# Point mutations in a minibinder against a DUF4325 protein

The target was a DUF4325 domain-containing protein from Alphaproteobacteria.

Target sequence: MVEVNLAKATKGGSINNLSGKDRGIAVRRFLKIDEYDSSKEVVHVRVPDDMDVITPSFFQGLFSQSIVKLGGKDGFVNQYKFHANAELMKWINRGIDRSLMKRTALD

Starting binder sequence: PSRQERLERVLELVMSDMRDIVEMYGSSFTRRALRRLLRQILRQQLEFHGFAEEDVSEAVFQAMVDYLMEYKRRQA

All structures and outcomes reflect how a computational model saw the interface, and none was measured in a laboratory.

## Round 1: Gln45Asn

In silico, the binder mutation Gln45Asn raised the expected affinity for the target. Gln45, on helix 2, had formed a hydrogen bond with the backbone of target Ser19. The shorter asparagine also bonded to Ser19, and binder Gln40 gained a hydrogen bond to target Asn17. An amide with less reach may have suited the spacing between the helix and this target loop. Asn45 entered the template, the design on which the next mutation was made.

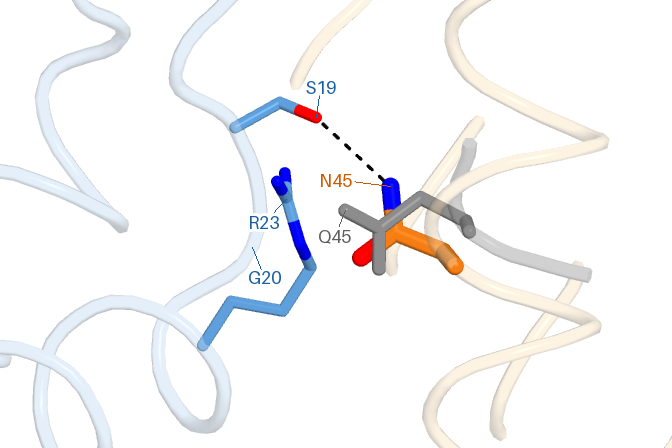
Gln45Asn, with the old side chain in gray, the new one in orange, and target Ser19, Gly20 and Arg23 in blue. In every panel, a dashed line is a polar contact in that particular model; the description keeps to bonds found in a majority of the models.

## Round 2: Phe48Leu

Of the template and the Phe48Leu variant, the better predicted binder was the template, by a wide margin. Phe48, on helix 2, had rested against Asp22, Arg23 and Ala26 of a target helix. Leucine kept Asp22 and Arg23 but no longer reached Ala26, and a new hydrogen bond from binder Gln44 to target Asn17 did not compensate. The broad aromatic ring probably covered this surface more fully than a smaller, branched side chain could. Phe48 was retained.

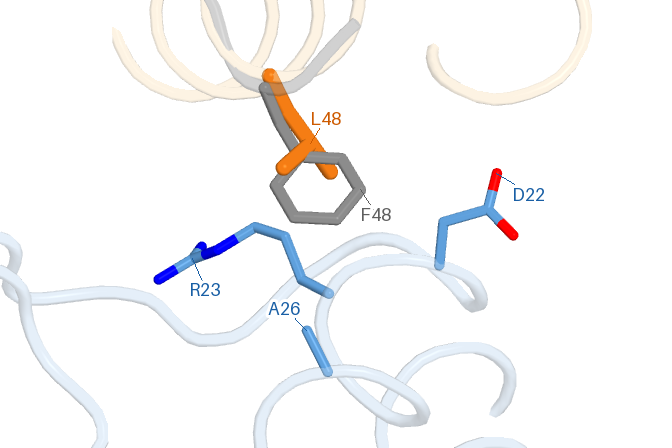
Phe48Leu beside target Asp22, Arg23 and Ala26.

## Round 3: Gln44Ala

Placed in the template, Gln44Ala appeared favorable to predicted binding. Gln44, on helix 2, had lain against target Asn17 and Arg23, with hydrogen bonds to Arg23 and the Asn17 backbone. Alanine instead touched target Ile15. Binder Gln40 now bonded to Asn17 through its backbone, and binder Met24 lost contact with target Lys90. A small, helix-favoring residue may have let the helix settle against the target without the cost of immobilizing a long polar chain. Ala44 joined Asn45 in the template.

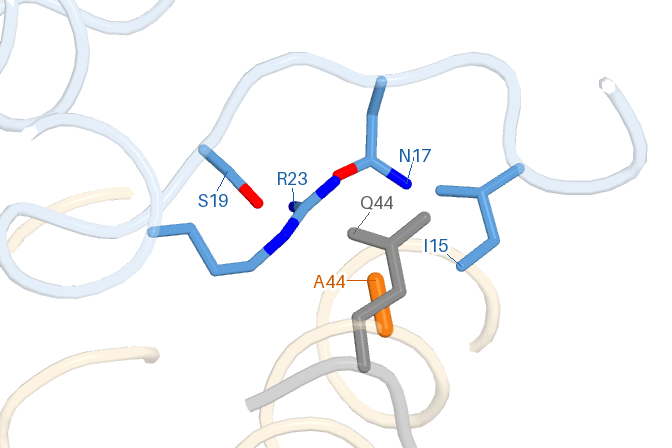
Gln44Ala with target Ile15, Asn17, Ser19 and Arg23.

## Round 4: Gln40Arg

In silico, Gln40Arg left the expected affinity essentially unaltered. This helix 2 position kept its backbone hydrogen bond to target Asn17, and the arginine added a salt bridge to target Asp52, which binder Leu37 also came to rest against. Salt bridges near solvent often repay little more than the cost of stripping water from the charges, which may have been the case here. The template kept Gln40.

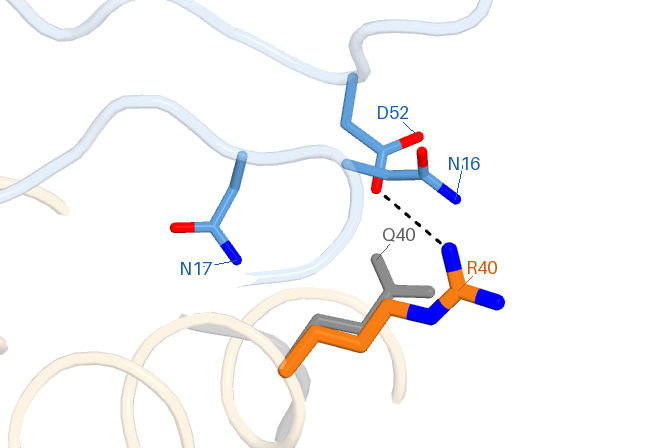
Gln40Arg near target Asn16, Asn17 and Asp52.

## Round 5: Ala44Trp

Between the template and the Ala44Trp variant, the template was predicted to bind better. Alanine had touched only target Ile15, whereas tryptophan spread across Thr10, Ile15, Asn17 and Arg23. The backbone hydrogen bond from binder Gln40 to target Asn17 disappeared. Despite its larger footprint, the indole probably crowded the target loop and disturbed its fit against helix 2. Ala44 stayed.

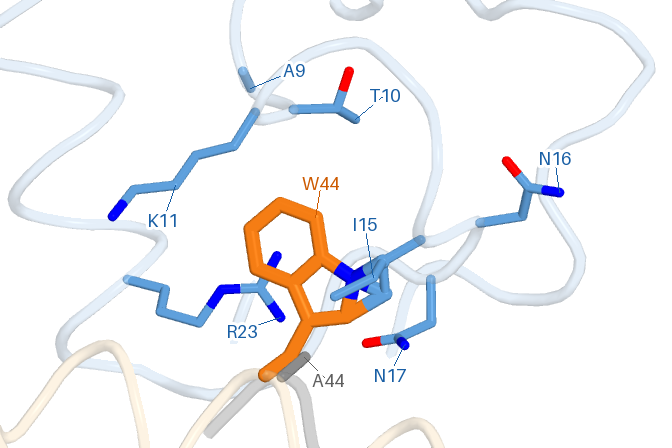
Ala44Trp among target residues including Thr10, Ile15, Asn17 and Arg23.

## Round 6: Ile21Lys

Introduced into the template, Ile21Lys seemed strongly unfavorable to modelled binding. Ile21, on helix 1, had nestled among target Val53, Thr55 and Trp91. Lysine still met Val53 and Trp91 but not Thr55, and binder Ile41 lost contact with target Asn17. The likeliest cause was the placement of a positive charge in a largely nonpolar patch, with no acidic partner to offset its partial burial. The mutation was discarded.

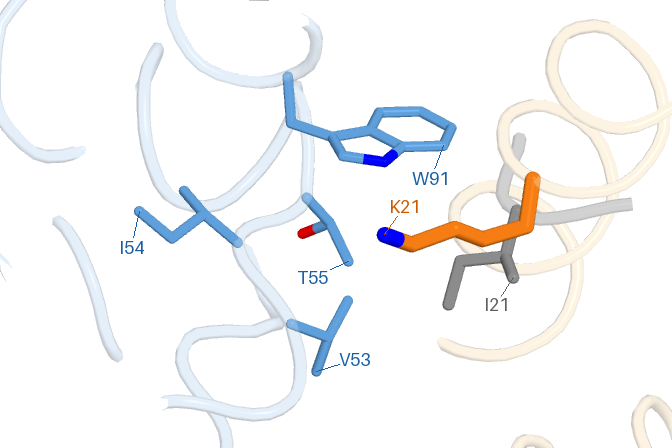
Ile21Lys with target Val53, Ile54, Thr55 and Trp91.

## Round 7: Tyr25Arg

By computation, Tyr25Arg made no appreciable difference to affinity. Tyr25, on helix 1, had leaned on target Trp91 and formed hydrogen bonds with both Trp91 and Glu87. Arginine gave up these interactions and bonded to the backbone of target Asp52. Either the new bond balanced the losses, or the tyrosine had contributed less than its contacts suggested. Tyr25 remained in the template.

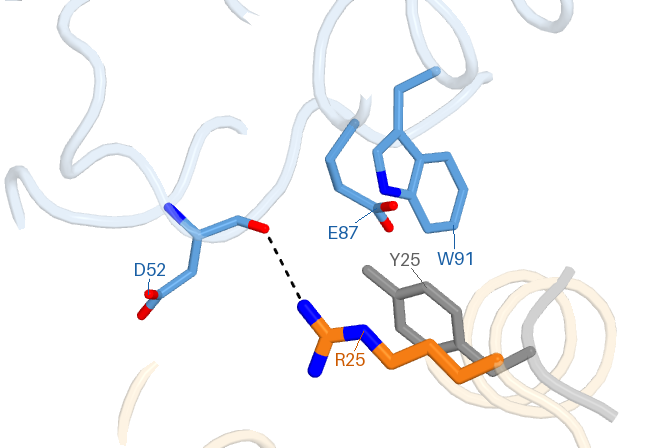
Tyr25Arg alongside target Asp52, Glu87 and Trp91.

## Round 8: Leu37Met

Of the template and the Leu37Met variant, neither was the better predicted binder. Leu37, on helix 2, had only grazed target Asp52 and Val53, and methionine made similarly marginal contact with Val53. Exchanging nonpolar side chains of comparable size at the rim of the interface presumably changed little buried surface. Leu37 was kept.

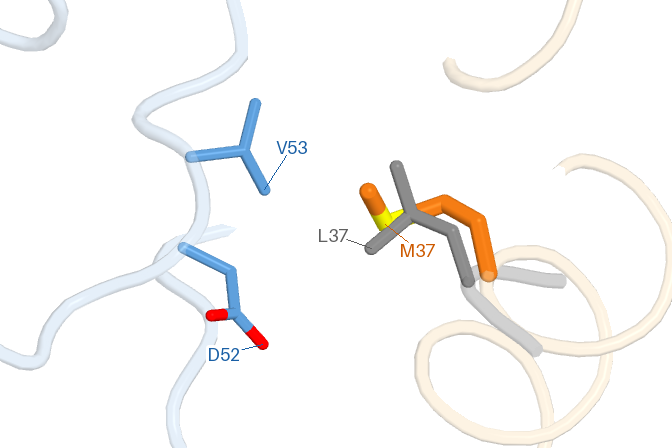
Leu37Met near target Asp52 and Val53.

## Round 9: Ile41His

In the template, Ile41His appeared unfavorable to predicted binding. Ile41, on helix 2, had sat against target Asn17 and Ser19. Histidine preserved that packing and added hydrogen bonds to Asn17, Ser19 and Asp52 of the target. Elsewhere, binder Asp17 and Met24 gained contact with target Ser19 and Lys90, respectively, while binder Leu13 left target Gly20 and binder Gln40 lost its backbone bond to Asn17.

The new hydrogen bonds may not have repaid the cost of burying a polar ring, or the ring's shape may have shifted the binder. Ile41 was retained.

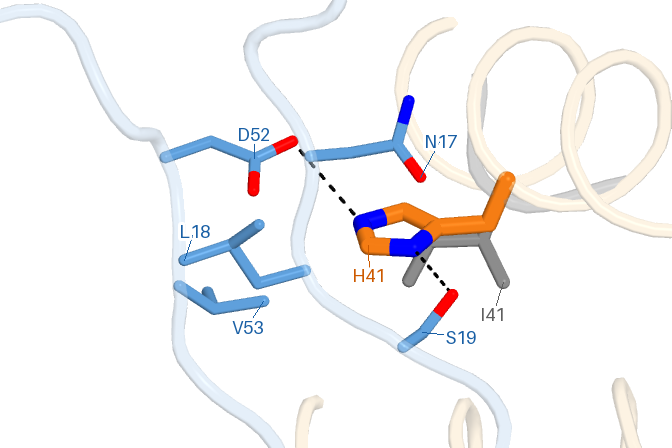
Ile41His with target Asn17, Leu18, Ser19, Asp52 and Val53.

## Round 10: Asp17Leu

In silico, Asp17Leu lowered the expected affinity. Binder Asp17, on helix 1, had been hydrogen-bonded to target Thr55, Ser57 and the backbone of Gly20. Leucine touched target Ser19, Gly20 and Thr55 but could form no such bonds. Binder Leu13, Ile41 and His49 also lost their respective contacts with target Gly20, Ser19 and Asp22, although binder Leu37 gained one with target Asp52. This site of hydroxyl and backbone groups probably needed a polar partner. The template kept Asp17.

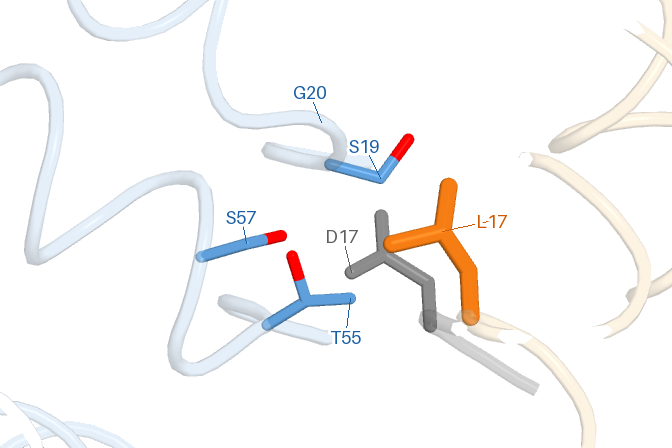
Asp17Leu facing target Ser19, Gly20, Thr55 and Ser57.

## Round 11: Tyr67Glu

Between the template and the Tyr67Glu variant, the prediction favored neither as a binder. Position 67 lay on helix 3, where neither side chain made persistent contact with the target, which probably explained the tolerance of so large a chemical change. Binder Leu13 lost its contact with target Gly20 at no evident cost. The mutation was not carried forward.

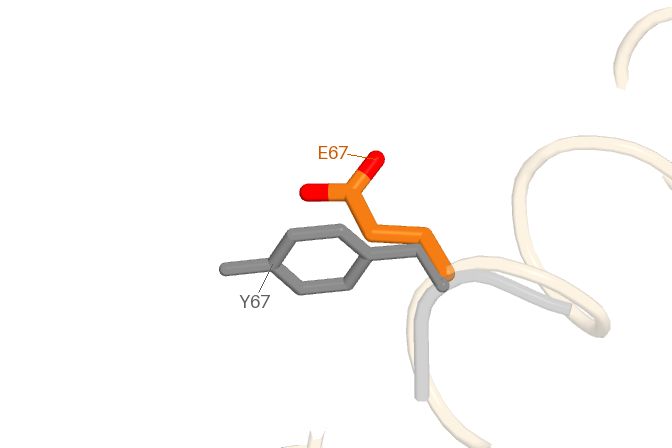
Tyr67Glu, with no target residue close enough to be drawn.

## Round 12: Ile21Val

Placed in the template, Ile21Val seemed inconsequential for modelled binding. Valine, shorter by a carbon, held on to target Trp91 but no longer reached Val53 or Thr55. Set beside the lysine result, this suggested that nonpolar character mattered more at this helix 1 position than complete coverage of the patch. Ile21 stayed.

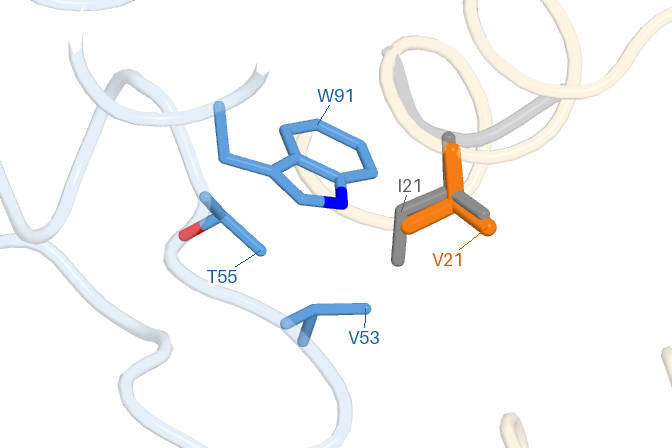
Ile21Val beside target Val53, Thr55 and Trp91.

## Round 13: Arg36His

The computed affinity was about the same after Arg36His. Arg36, on helix 2, had merely brushed target Asp52, and histidine made no lasting contact with the target. Although arginine and aspartate carry opposite charges, the pair was apparently too loosely associated to matter. The template was unchanged.

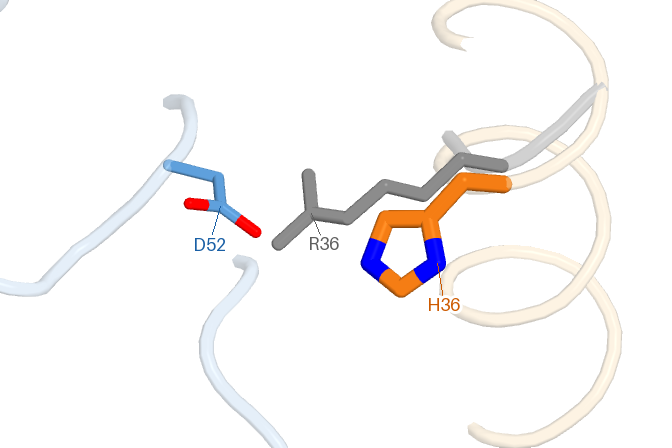
Arg36His and target Asp52.

## Round 14: Glu23Arg

Of the template and the Glu23Arg variant, neither was expected to bind more tightly. Binder Glu23, on helix 1, had no consistent partner on the target. Its replacement brought a positive charge close to target Arg98, yet no penalty emerged, perhaps because water screened the repulsion between flexible side chains. Glu23 was kept.

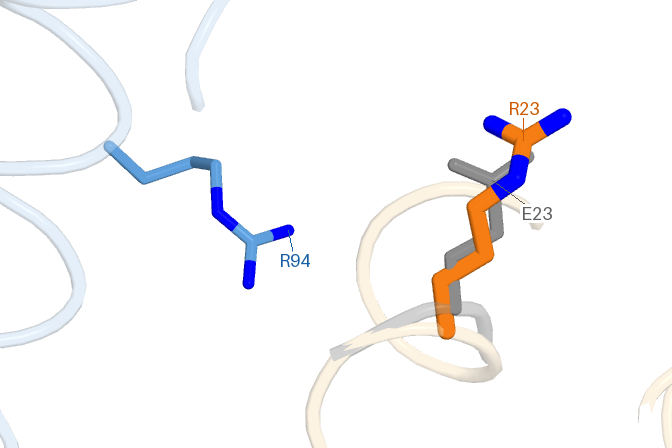
Glu23Arg shown with target Arg94.

## Round 15: Leu13Trp

Introduced into the template, Leu13Trp appeared neutral for predicted binding. Leu13, on helix 1, had lain against target Gly20, whereas tryptophan only skimmed target Asp22. The large ring seemed to find neither a pocket nor an obstruction, as would be expected at a peripheral position. Leu13 remained.

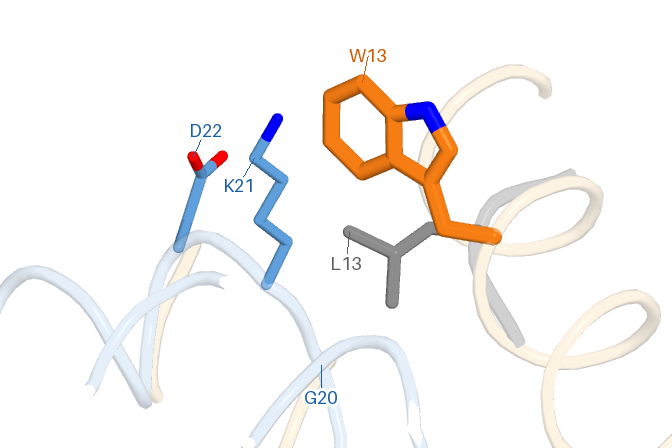
Leu13Trp near target Gly20, Lys21 and Asp22.

## Round 16: Leu37Phe

In silico, Leu37Phe did not noticeably alter the expected affinity. Phenylalanine turned the glancing approach of leucine to target Asp52 and Val53 into definite packing. With leucine, methionine and phenylalanine all faring alike, this edge of the interface seemed to offer little reward for extra nonpolar contact. The mutation was not adopted.

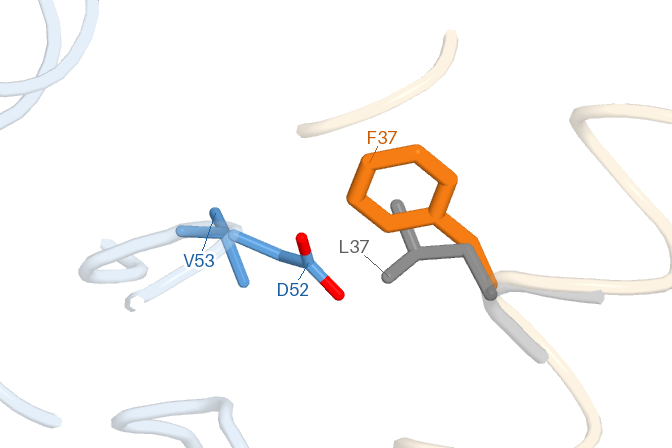
Leu37Phe with target Asp52 and Val53.

## Round 17: Ala44Ser

Between the template and the Ala44Ser variant, neither emerged as the better predicted binder. Serine exchanged the contact of alanine with target Ile15 for a hydrogen bond to target Asn17. Because these small residues were equivalent, while glutamine and tryptophan had both fared worse than alanine, size probably mattered more than polarity here. Ala44 was retained.

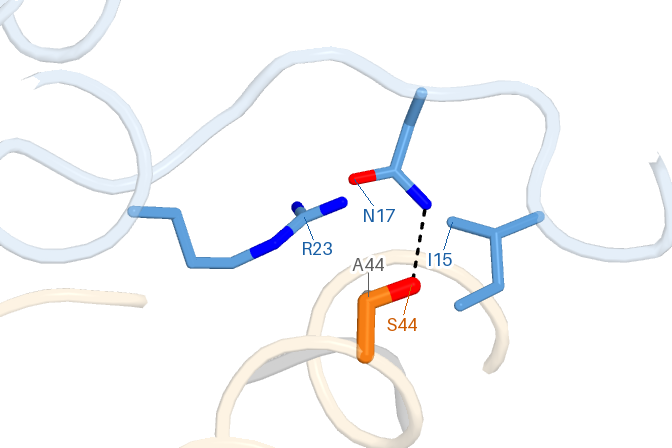
Ala44Ser beside target Ile15, Asn17 and Arg23.

## Final design

The best design carried Gln45Asn and Gln44Ala. It was predicted to bind far better than the starting design, and its interface was modelled with confidence.

Final binder sequence: PSRQERLERVLELVMSDMRDIVEMYGSSFTRRALRRLLRQILRANLEFHGFAEEDVSEAVFQAMVDYLMEYKRRQA

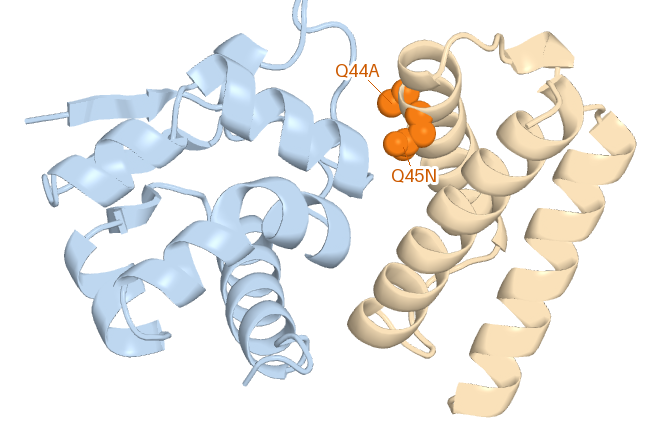
The final complex, with the target in pale blue, the binder in pale orange and the side chains of binder Ala44 and Asn45 as orange spheres.

## What the target wants from a binder

On helix 1, the predictions favored a hydrogen-bonding aspartate at position 17, facing target Gly20, Thr55 and Ser57, and a branched nonpolar residue, isoleucine or valine, at position 21 against target Trp91. Binder Asp20 formed a salt bridge with target Arg98, and binder Met24 lay against target Trp91 and Arg94, but neither was mutated, so their importance remained untested.

On helix 2, the predictions favored close, compact packing along the target loop from Ile15 to Ser19: nonpolar isoleucine at position 41, small alanine or serine at 44, and asparagine over glutamine at 45. Position 48 did far better with phenylalanine, spanning target Asp22, Arg23 and Ala26, than with leucine. Binder positions 13, 23, 25, 36, 37, 40 and 67 tolerated the substitutions tried without benefiting from them.

The changes most strongly disfavored were lysine in the nonpolar site at binder position 21 and leucine in place of the ring at 48. Leucine at 17, histidine at 41 and bulk at 44 were also disfavored. Added contacts alone did not improve predicted binding, and both gains came from shortening a side chain where helix 2 met the target loop.